Researcher: The target is a bacterial PIN domain-containing protein: MRLLLDTHTFIWYVTNNRKLSLKAQQLINDGNNEVFLSIVSIWEMAIKHSVGKLRFELPFELFMKRQLKVNDFQLLNIKVDHLVIVANLPLHHRDPFDRLIIAQAIAEKIPVVGTDEIFDLYPIERLW

The starting minibinder is: QKLSDYTNLELAEMVKDRVKENEGATASRIQVTELHDDGSVDATYITREDGEVRNVESTVQVLQ

Computed backbone of the complex, before any changes:
Amino acid sequence: MRLLLDTHTFIWYVTNNRKLSLKAQQLINDGNNEVFLSIVSIWEMAIKHSVGKLRFELPFELFMKRQLKVNDFQLLNIKVDHLVIVANLPLHHRDPFDRLIIAQAIAEKIPVVGTDEIFDLYPIERLW
Amino acid sequence: QKLSDYTNLELAEMVKDRVKENEGATASRIQVTELHDDGSVDATYITREDGEVRNVESTVQVLQ
């Protein structure tokens, strides 16, 4: 199946953080699953890094490039269709990065791997 | 040098290199689960070959 990681799920997976649920770990590690990371998540991480709220053991560029390569994650780019959905998305979630990830999940019909229960208020499947 | 001196990313890359070197396979989604004093690690990963996916659990010698 195809999986879309939310930003925290990606971070917890690549940093081996125990906050990652056992189910999320099993889903991502199942080779029959195609795992997507949104370019929106990279943008969110870049902003958090630039303001000192997120730090990795390597420079940001090097960390991202090597993590994407070693994990064989596919990048999900932003399309205009995703942005149209965001424009009309009900205001349950207020974080602009998460709203766009939700819109991508709706448009592409991909379940999201993430712990944020607010995602359940939208017409998407959430796995955790 | 001790395995505990390496980051998770470095260990995953070392496993990837050794799997490629020893088996000709490209490993991904590598999780290192245990470090051993002999320079080996227990790891899980996937390989893809001719469209077939294999889920692997293995002990991989990553240091000489």

Modeller: The structures and outcomes discussed here are computed predictions, plausible but unconfirmed by measurement.

Researcher: Is mutating the binder's Arg29 to Phe and Arg48 to Asn harmful or helpful?

Modeller: Harmful, the predictions say. Arg29 hydrogen-bonds to the target backbone at Ile28, Asn33 and Asn71, while Arg48 forms a salt bridge with target Asp72. Phenylalanine's ring cannot donate those bonds, and asparagine lacks the charge. The variant has no reliable placement, so this explanation is an inference.

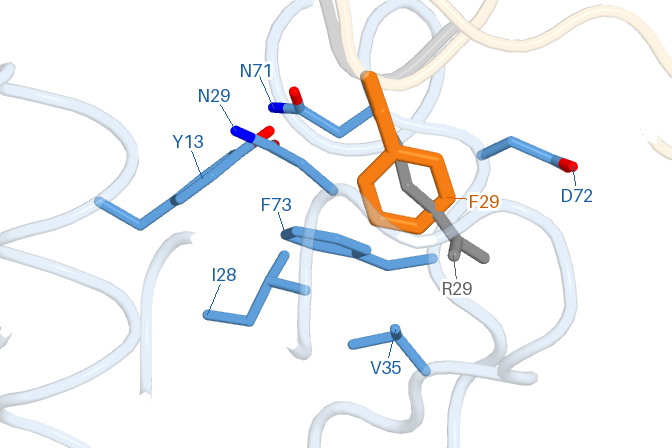
Arg29 to Phe, with the old side chain gray, the new one orange, and target residues including Ile28 and Asn71 blue. Only one of the repeated predictions is pictured each time, with dashes for its possible hydrogen bonds; some don't hold up in repeat predictions, and the text doesn't count them.

Researcher: Would Arg29 to Phe with Val32 to Tyr be a step backward?

Modeller: Yes, predicted binding worsens, with no clear bound arrangement. Val32 only grazes target Asn16, so I suspect the loss of arginine's bonds, though tyrosine's bulk may contribute.

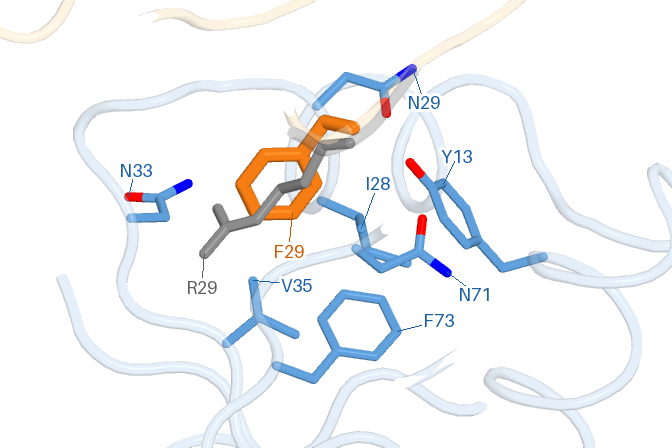
Arg29 to Phe, with target Ile28, Asn33 and Asn71.

Researcher: Does binding rise after Arg29 to Lys and Ile30 to Met?

Modeller: No, it is predicted to fall, and the docking is uncertain. Ile30 has only marginal contacts. Lysine keeps the charge, but probably cannot bridge several backbone oxygens as arginine's branched tip can.

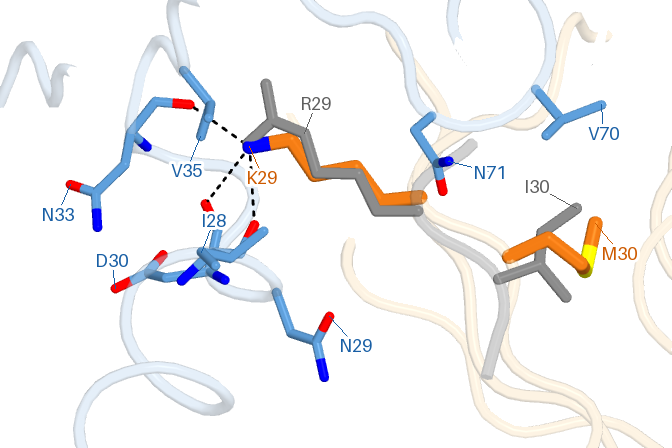
Arg29 to Lys and Ile30 to Met, with target Ile28, Asn33 and Asn71.

Researcher: I'm considering ordering Val19 to Ile with Ser28 to Phe. Better or worse?

Modeller: Worse; expected binding drops. Val19 makes no lasting contact, and Ser28 only skims target Val70, Asn71 and Asp72. With no dependable new structure, the contacts don't explain this.

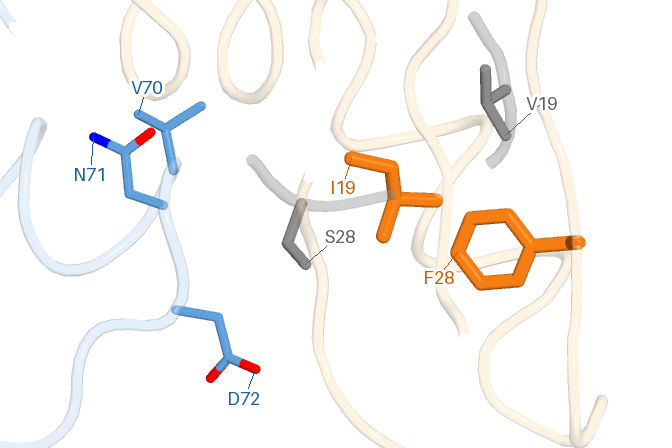
Ser28 to Phe and Val19 to Ile, with target Val70, Asn71 and Asp72.

Researcher: True or false: Glu13 to Val with Arg29 to His favors binding.

Modeller: False; it is predicted to disfavor binding. The new contacts are uncertain, but valine cannot keep Glu13's salt bridge to target Arg66, and histidine probably lacks arginine's reach.

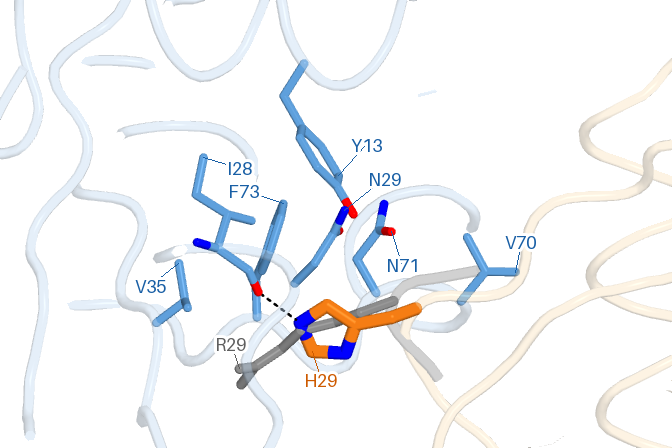
Arg29 to His, with target Ile28, Val35 and Asn71.

Researcher: Does Leu9 to Met with Arg48 to Gly help or harm the complex?

Modeller: It harms the modelled complex, leaving the binder's position unresolved. Leu9 rests against target Arg66, where flexible methionine may settle less well, and glycine has nothing to pair with target Asp72.

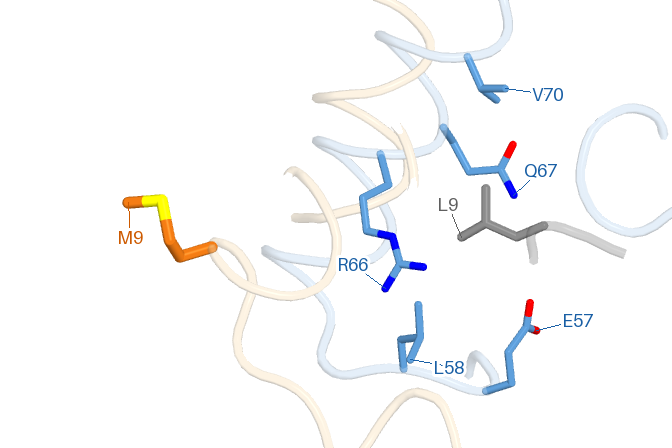
Leu9 to Met, with target Arg66 and Val70.

Researcher: Would Leu9 to Asp with Asn55 to Ser be a setback?

Modeller: Yes, computed binding worsens, and no convincing fit emerges. Aspartate could attract target Arg66 but gives up leucine's nonpolar surface. Serine may be too short for Asn55's hydrogen bond to the backbone of target Gly31.

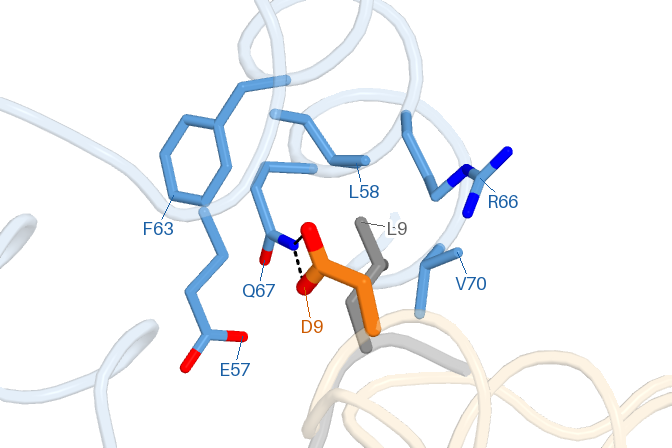
Leu9 to Asp, with target Phe63, Arg66 and Val70.

Researcher: Tell me whether binding rises after Thr7 to Ser and Lys16 to Ala.

Modeller: No, predicted binding falls. Thr7 lies against target Glu57, and Lys16 brushes target Lys69 and Val70. Both mutations trim side chains, but without a trustworthy placement the cause is unclear.

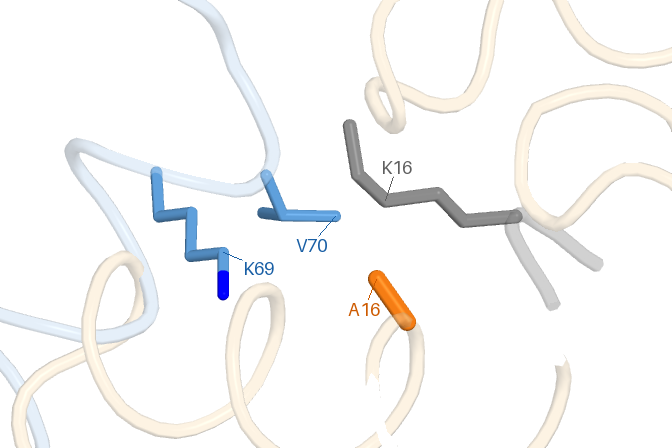
Lys16 to Ala, with target Lys69 and Val70.

Researcher: If I order Arg29 to Val with Val32 to Thr, should I expect better or worse binding?

Modeller: Expect worse. The bound geometry is uncertain, but valine's short, nonpolar side chain cannot reproduce Arg29's hydrogen bonds. That probably matters more than the similarly sized threonine near target Asn16.

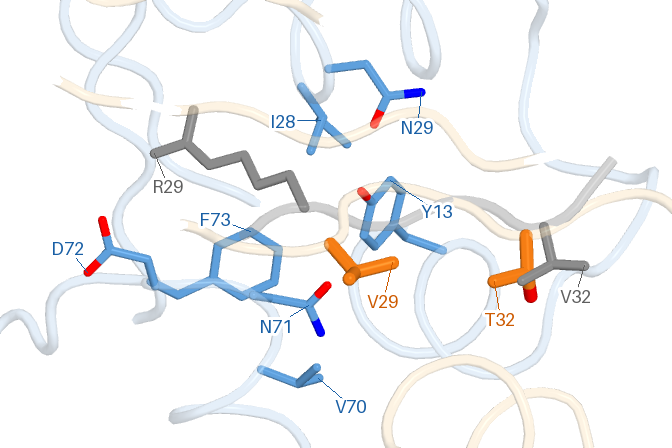
Arg29 to Val and Val32 to Thr, with target Ile28 and Asn71.

Researcher: True or false: Leu9 to Ser with Gln31 to His favors binding.

Modeller: False; modelled binding weakens, with no settled docking. Serine offers target Arg66 little packing surface. Gln31 contacts target Tyr13 and hydrogen-bonds to target Gln25, a geometry histidine may not match.

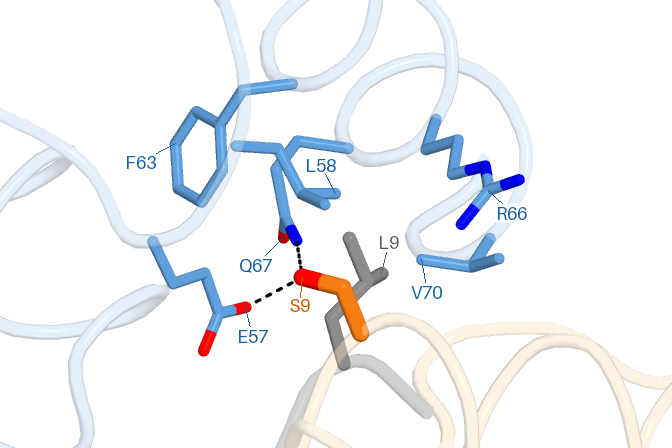
Leu9 to Ser, with target Phe63, Arg66 and Val70.

Researcher: Still on the starting design, is Ile46 to Ala with Glu57 to Arg harmful or helpful?

Modeller: Helpful, by a large predicted margin, and both mutations carry forward. Ile46 presses on target Gly31, which alanine only grazes, while binder residue 57 has no steady contact either way. Elsewhere, Glu13 gains packing against target Val70, and Arg29 gains contact with target Asn29 and a bond to the backbone of target Asp72, although bonds to target Val70 and Gly31 go. Alanine may let the binder reseat, but neither mutation can be credited alone.

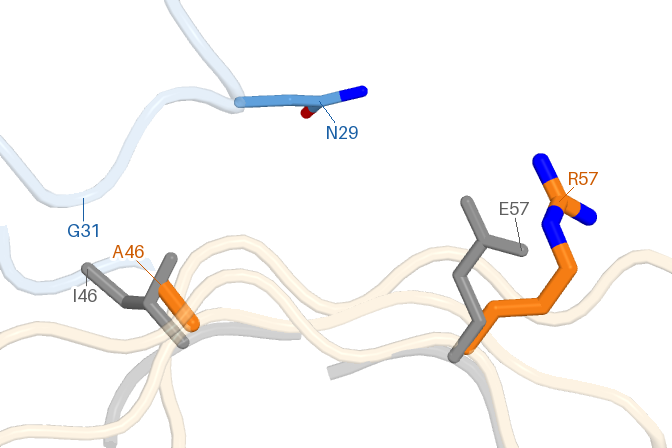
Ile46 to Ala and Glu57 to Arg, with target Asn29 and Gly31.

Researcher: Would Leu9 to Phe with Ile30 to Val be a step backward from this new best design so far?

Modeller: Yes, predicted binding worsens sharply. Leucine contacts target Arg66 and Val70; phenylalanine keeps Arg66 but trades Val70 for target Leu58 and Gln67. Binder Glu13 and Val30 also lose touch with Val70, so uncovering that nonpolar spot may contribute.

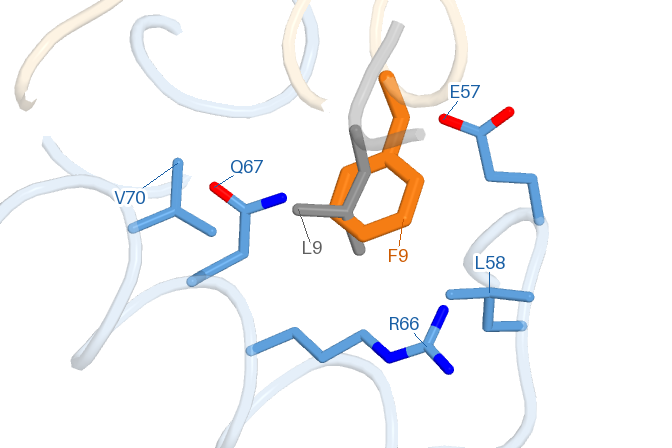
Leu9 to Phe, with target Leu58, Arg66, Gln67 and Val70.

Researcher: Does binding rise after Asn8 to His, Glu23 to Lys and Ser28 to Phe?

Modeller: No, computed binding falls steeply. Faint contacts become real packing, His8 against target Asn16 and Phe28 against target Gly31 and Asp72. However, Val53 leaves target Gly31 and Asn32, and Glu13 leaves target Val70. Binder position 23 reverses charge without any steady contact, so the cause is ambiguous.

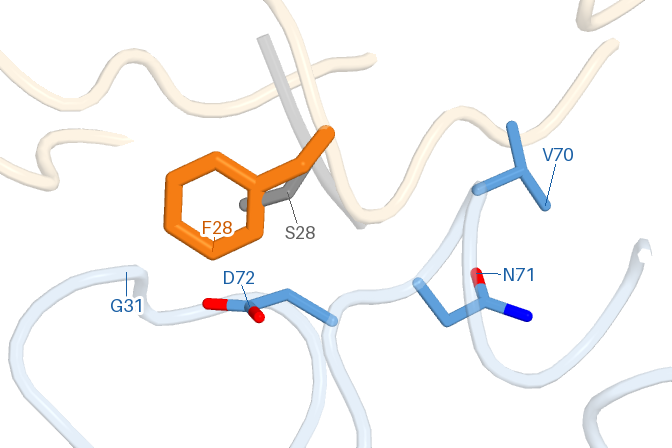
Ser28 to Phe, with target Gly31 and Asp72.

Researcher: I might order Leu9 to Ile, Glu13 to Tyr and Arg29 to Glu together. Better or worse?

Modeller: Far worse in predicted binding, with no credible placement. Glutamate probably repels the backbone oxygens that Arg29 bonds to, tyrosine forfeits the salt bridge with target Arg66, and isoleucine may disturb the packing beside it.

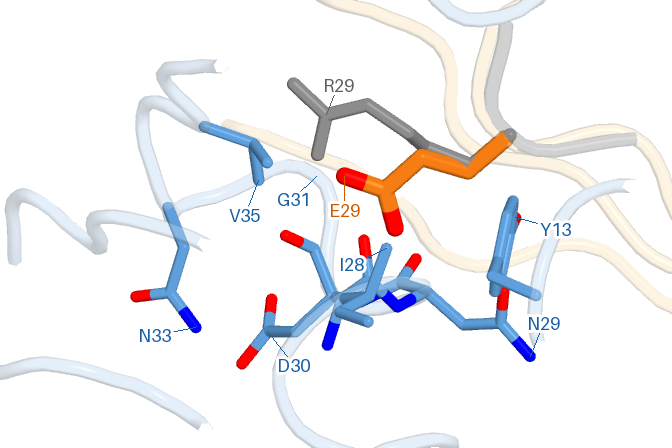
Arg29 to Glu, with target Ile28, Asn33 and Val35.

Researcher: True or false: Asn8 to His, Ala12 to Val and Ser28 to Phe together favor binding.

Modeller: True, as modelled, and all three join the best design so far. Val12 packs against target Val70, which alanine hardly reaches, while Leu9 and Glu13 let go of it. His8 again meets target Asn16, and Phe28 covers target Gly31 and Asp72. The earlier His8 and Phe28 variant differs only in having Ala12 and Lys23, so adding valine, keeping Glu23, or both could explain the reversal.

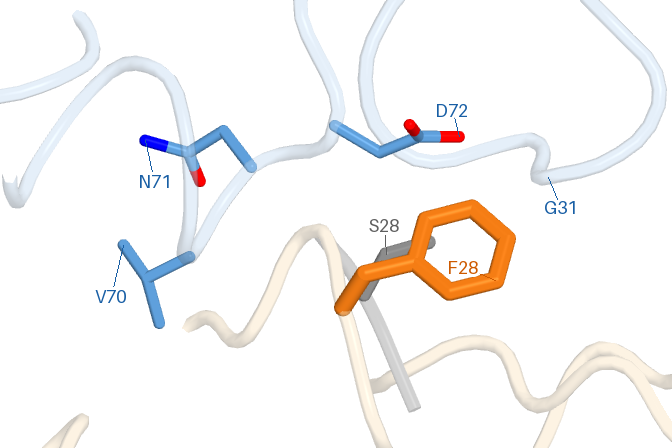
Ser28 to Phe, with target Gly31, Val70 and Asp72.

Researcher: Is Thr7 to Ser with Thr33 to Leu harmful or helpful?

Modeller: Neither; the prediction is roughly neutral, and the pair is not kept. Serine loses threonine's packing against target Glu57, but its hydroxyl preserves the hydrogen bond, which may suffice here. Binder residue 33 has no stable contact before or after.

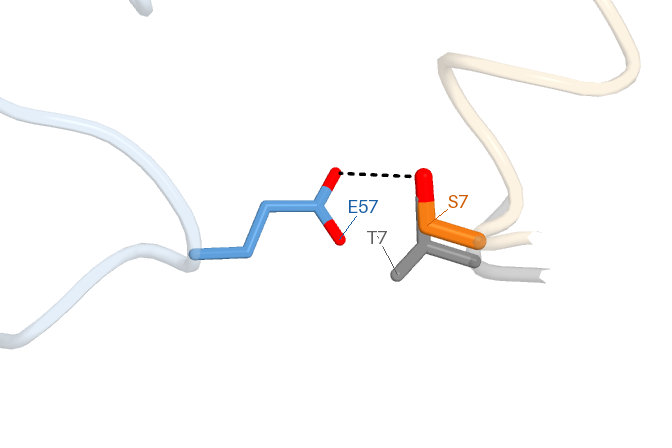
Thr7 to Ser, with target Glu57.

Researcher: Would His8 to Gln, Phe28 to Asn and Arg48 to His set the binder back?

Modeller: Yes, expected binding worsens greatly. Gln8 scarcely reaches target Asn16, Asn28 keeps target Asp72 but loses Gly31, and the salt bridge from binder position 48 disappears. Histidine, shorter and mostly neutral, is probably a poor partner for aspartate.

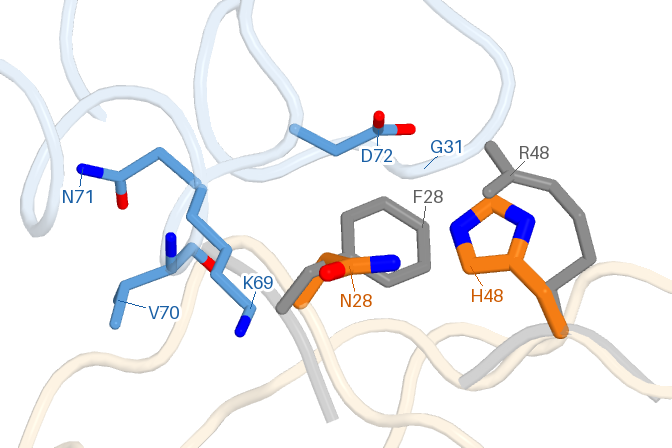
Phe28 to Asn and Arg48 to His, with target Gly31 and Asp72.

Researcher: Does binding rise after Lys16 to Arg, Phe28 to Ala and Arg48 to Pro?

Modeller: No, it is predicted to fall a long way. Arg16 gains packing against target Val70 but brings its positive charge close to target Lys69. Alanine gives up the ring's packing, and proline removes the salt bridge to target Asp72 and may distort the binder's second strand.

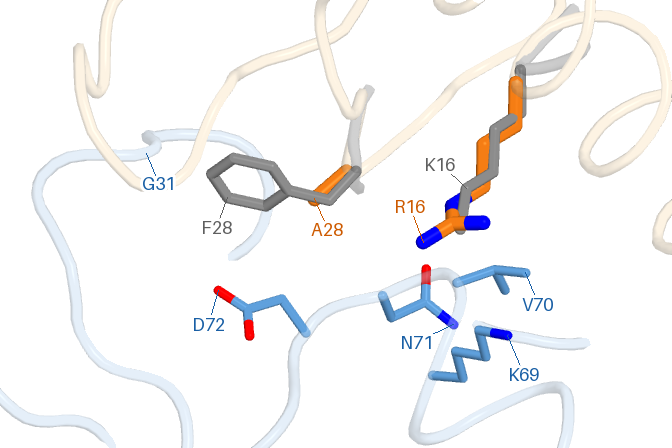
Phe28 to Ala and Lys16 to Arg, with target Gly31, Lys69, Val70 and Asp72.

Researcher: Suppose I order Thr7 to Pro, Leu9 to Tyr and Arg48 to Leu. Better or worse than the best design so far?

Modeller: Much worse in modelled binding, and the docking is unresolved. Proline lacks the hydroxyl for target Glu57, leucine lacks the charge for target Asp72, and tyrosine may crowd target Phe63 and Arg66, where Leu9 sits.

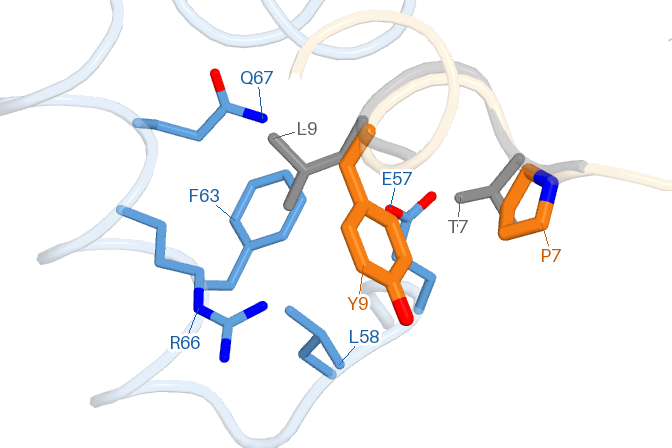
Leu9 to Tyr and Thr7 to Pro, with target Glu57, Phe63 and Arg66.

Researcher: Which design is best overall?

Modeller: The one carrying Asn8 to His, Ala12 to Val, Ser28 to Phe, Ile46 to Ala and Glu57 to Arg. It is predicted to bind far better than the start, with a confidently modelled interface: QKLSDYTHLELVEMVKDRVKENEGATAFRIQVTELHDDGSVDATYATREDGEVRNVRSTVQVLQ

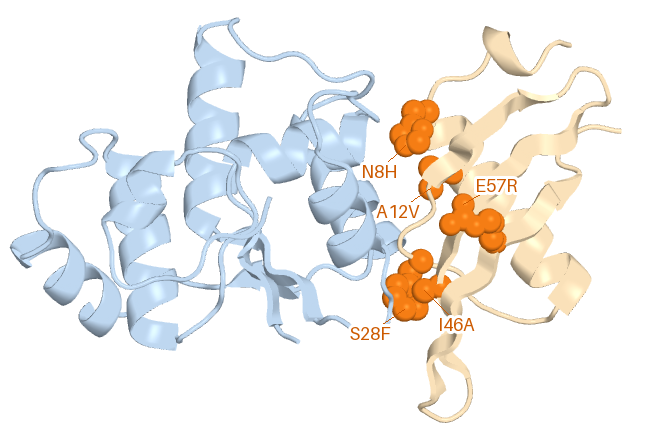
The final complex, with the target pale blue, the binder pale orange, and side chains that differ from the start as orange spheres.

Researcher: What does this target want from a binder?

Modeller: The predictions favor arginine at binder loop position 29, bonding to the target backbone at Asp30, Asn33, Asn71 and Asp72, supported by salt bridges from Glu13 to target Arg66 and Arg48 to target Asp72. On the binder's first helix, they favor moderately sized nonpolar side chains: Leu9 against target Phe63 and Arg66, and Val12 against target Val70. Around these, Thr7 offers a hydroxyl to target Glu57, Gln31 and Asn55 add hydrogen bonds, and Val53 rests on target Gly31 and Asn32. Rings at binder positions 8 and 28 add packing, though their value depends on the accompanying mutations, and small Ala46 is supported only together with Arg57.

They argue against replacing Arg29, even with lysine, removing either salt bridge, or exchanging Leu9, even for another nonpolar residue. Every step combines mutations, so these preferences are inferred from recurring patterns rather than isolated effects.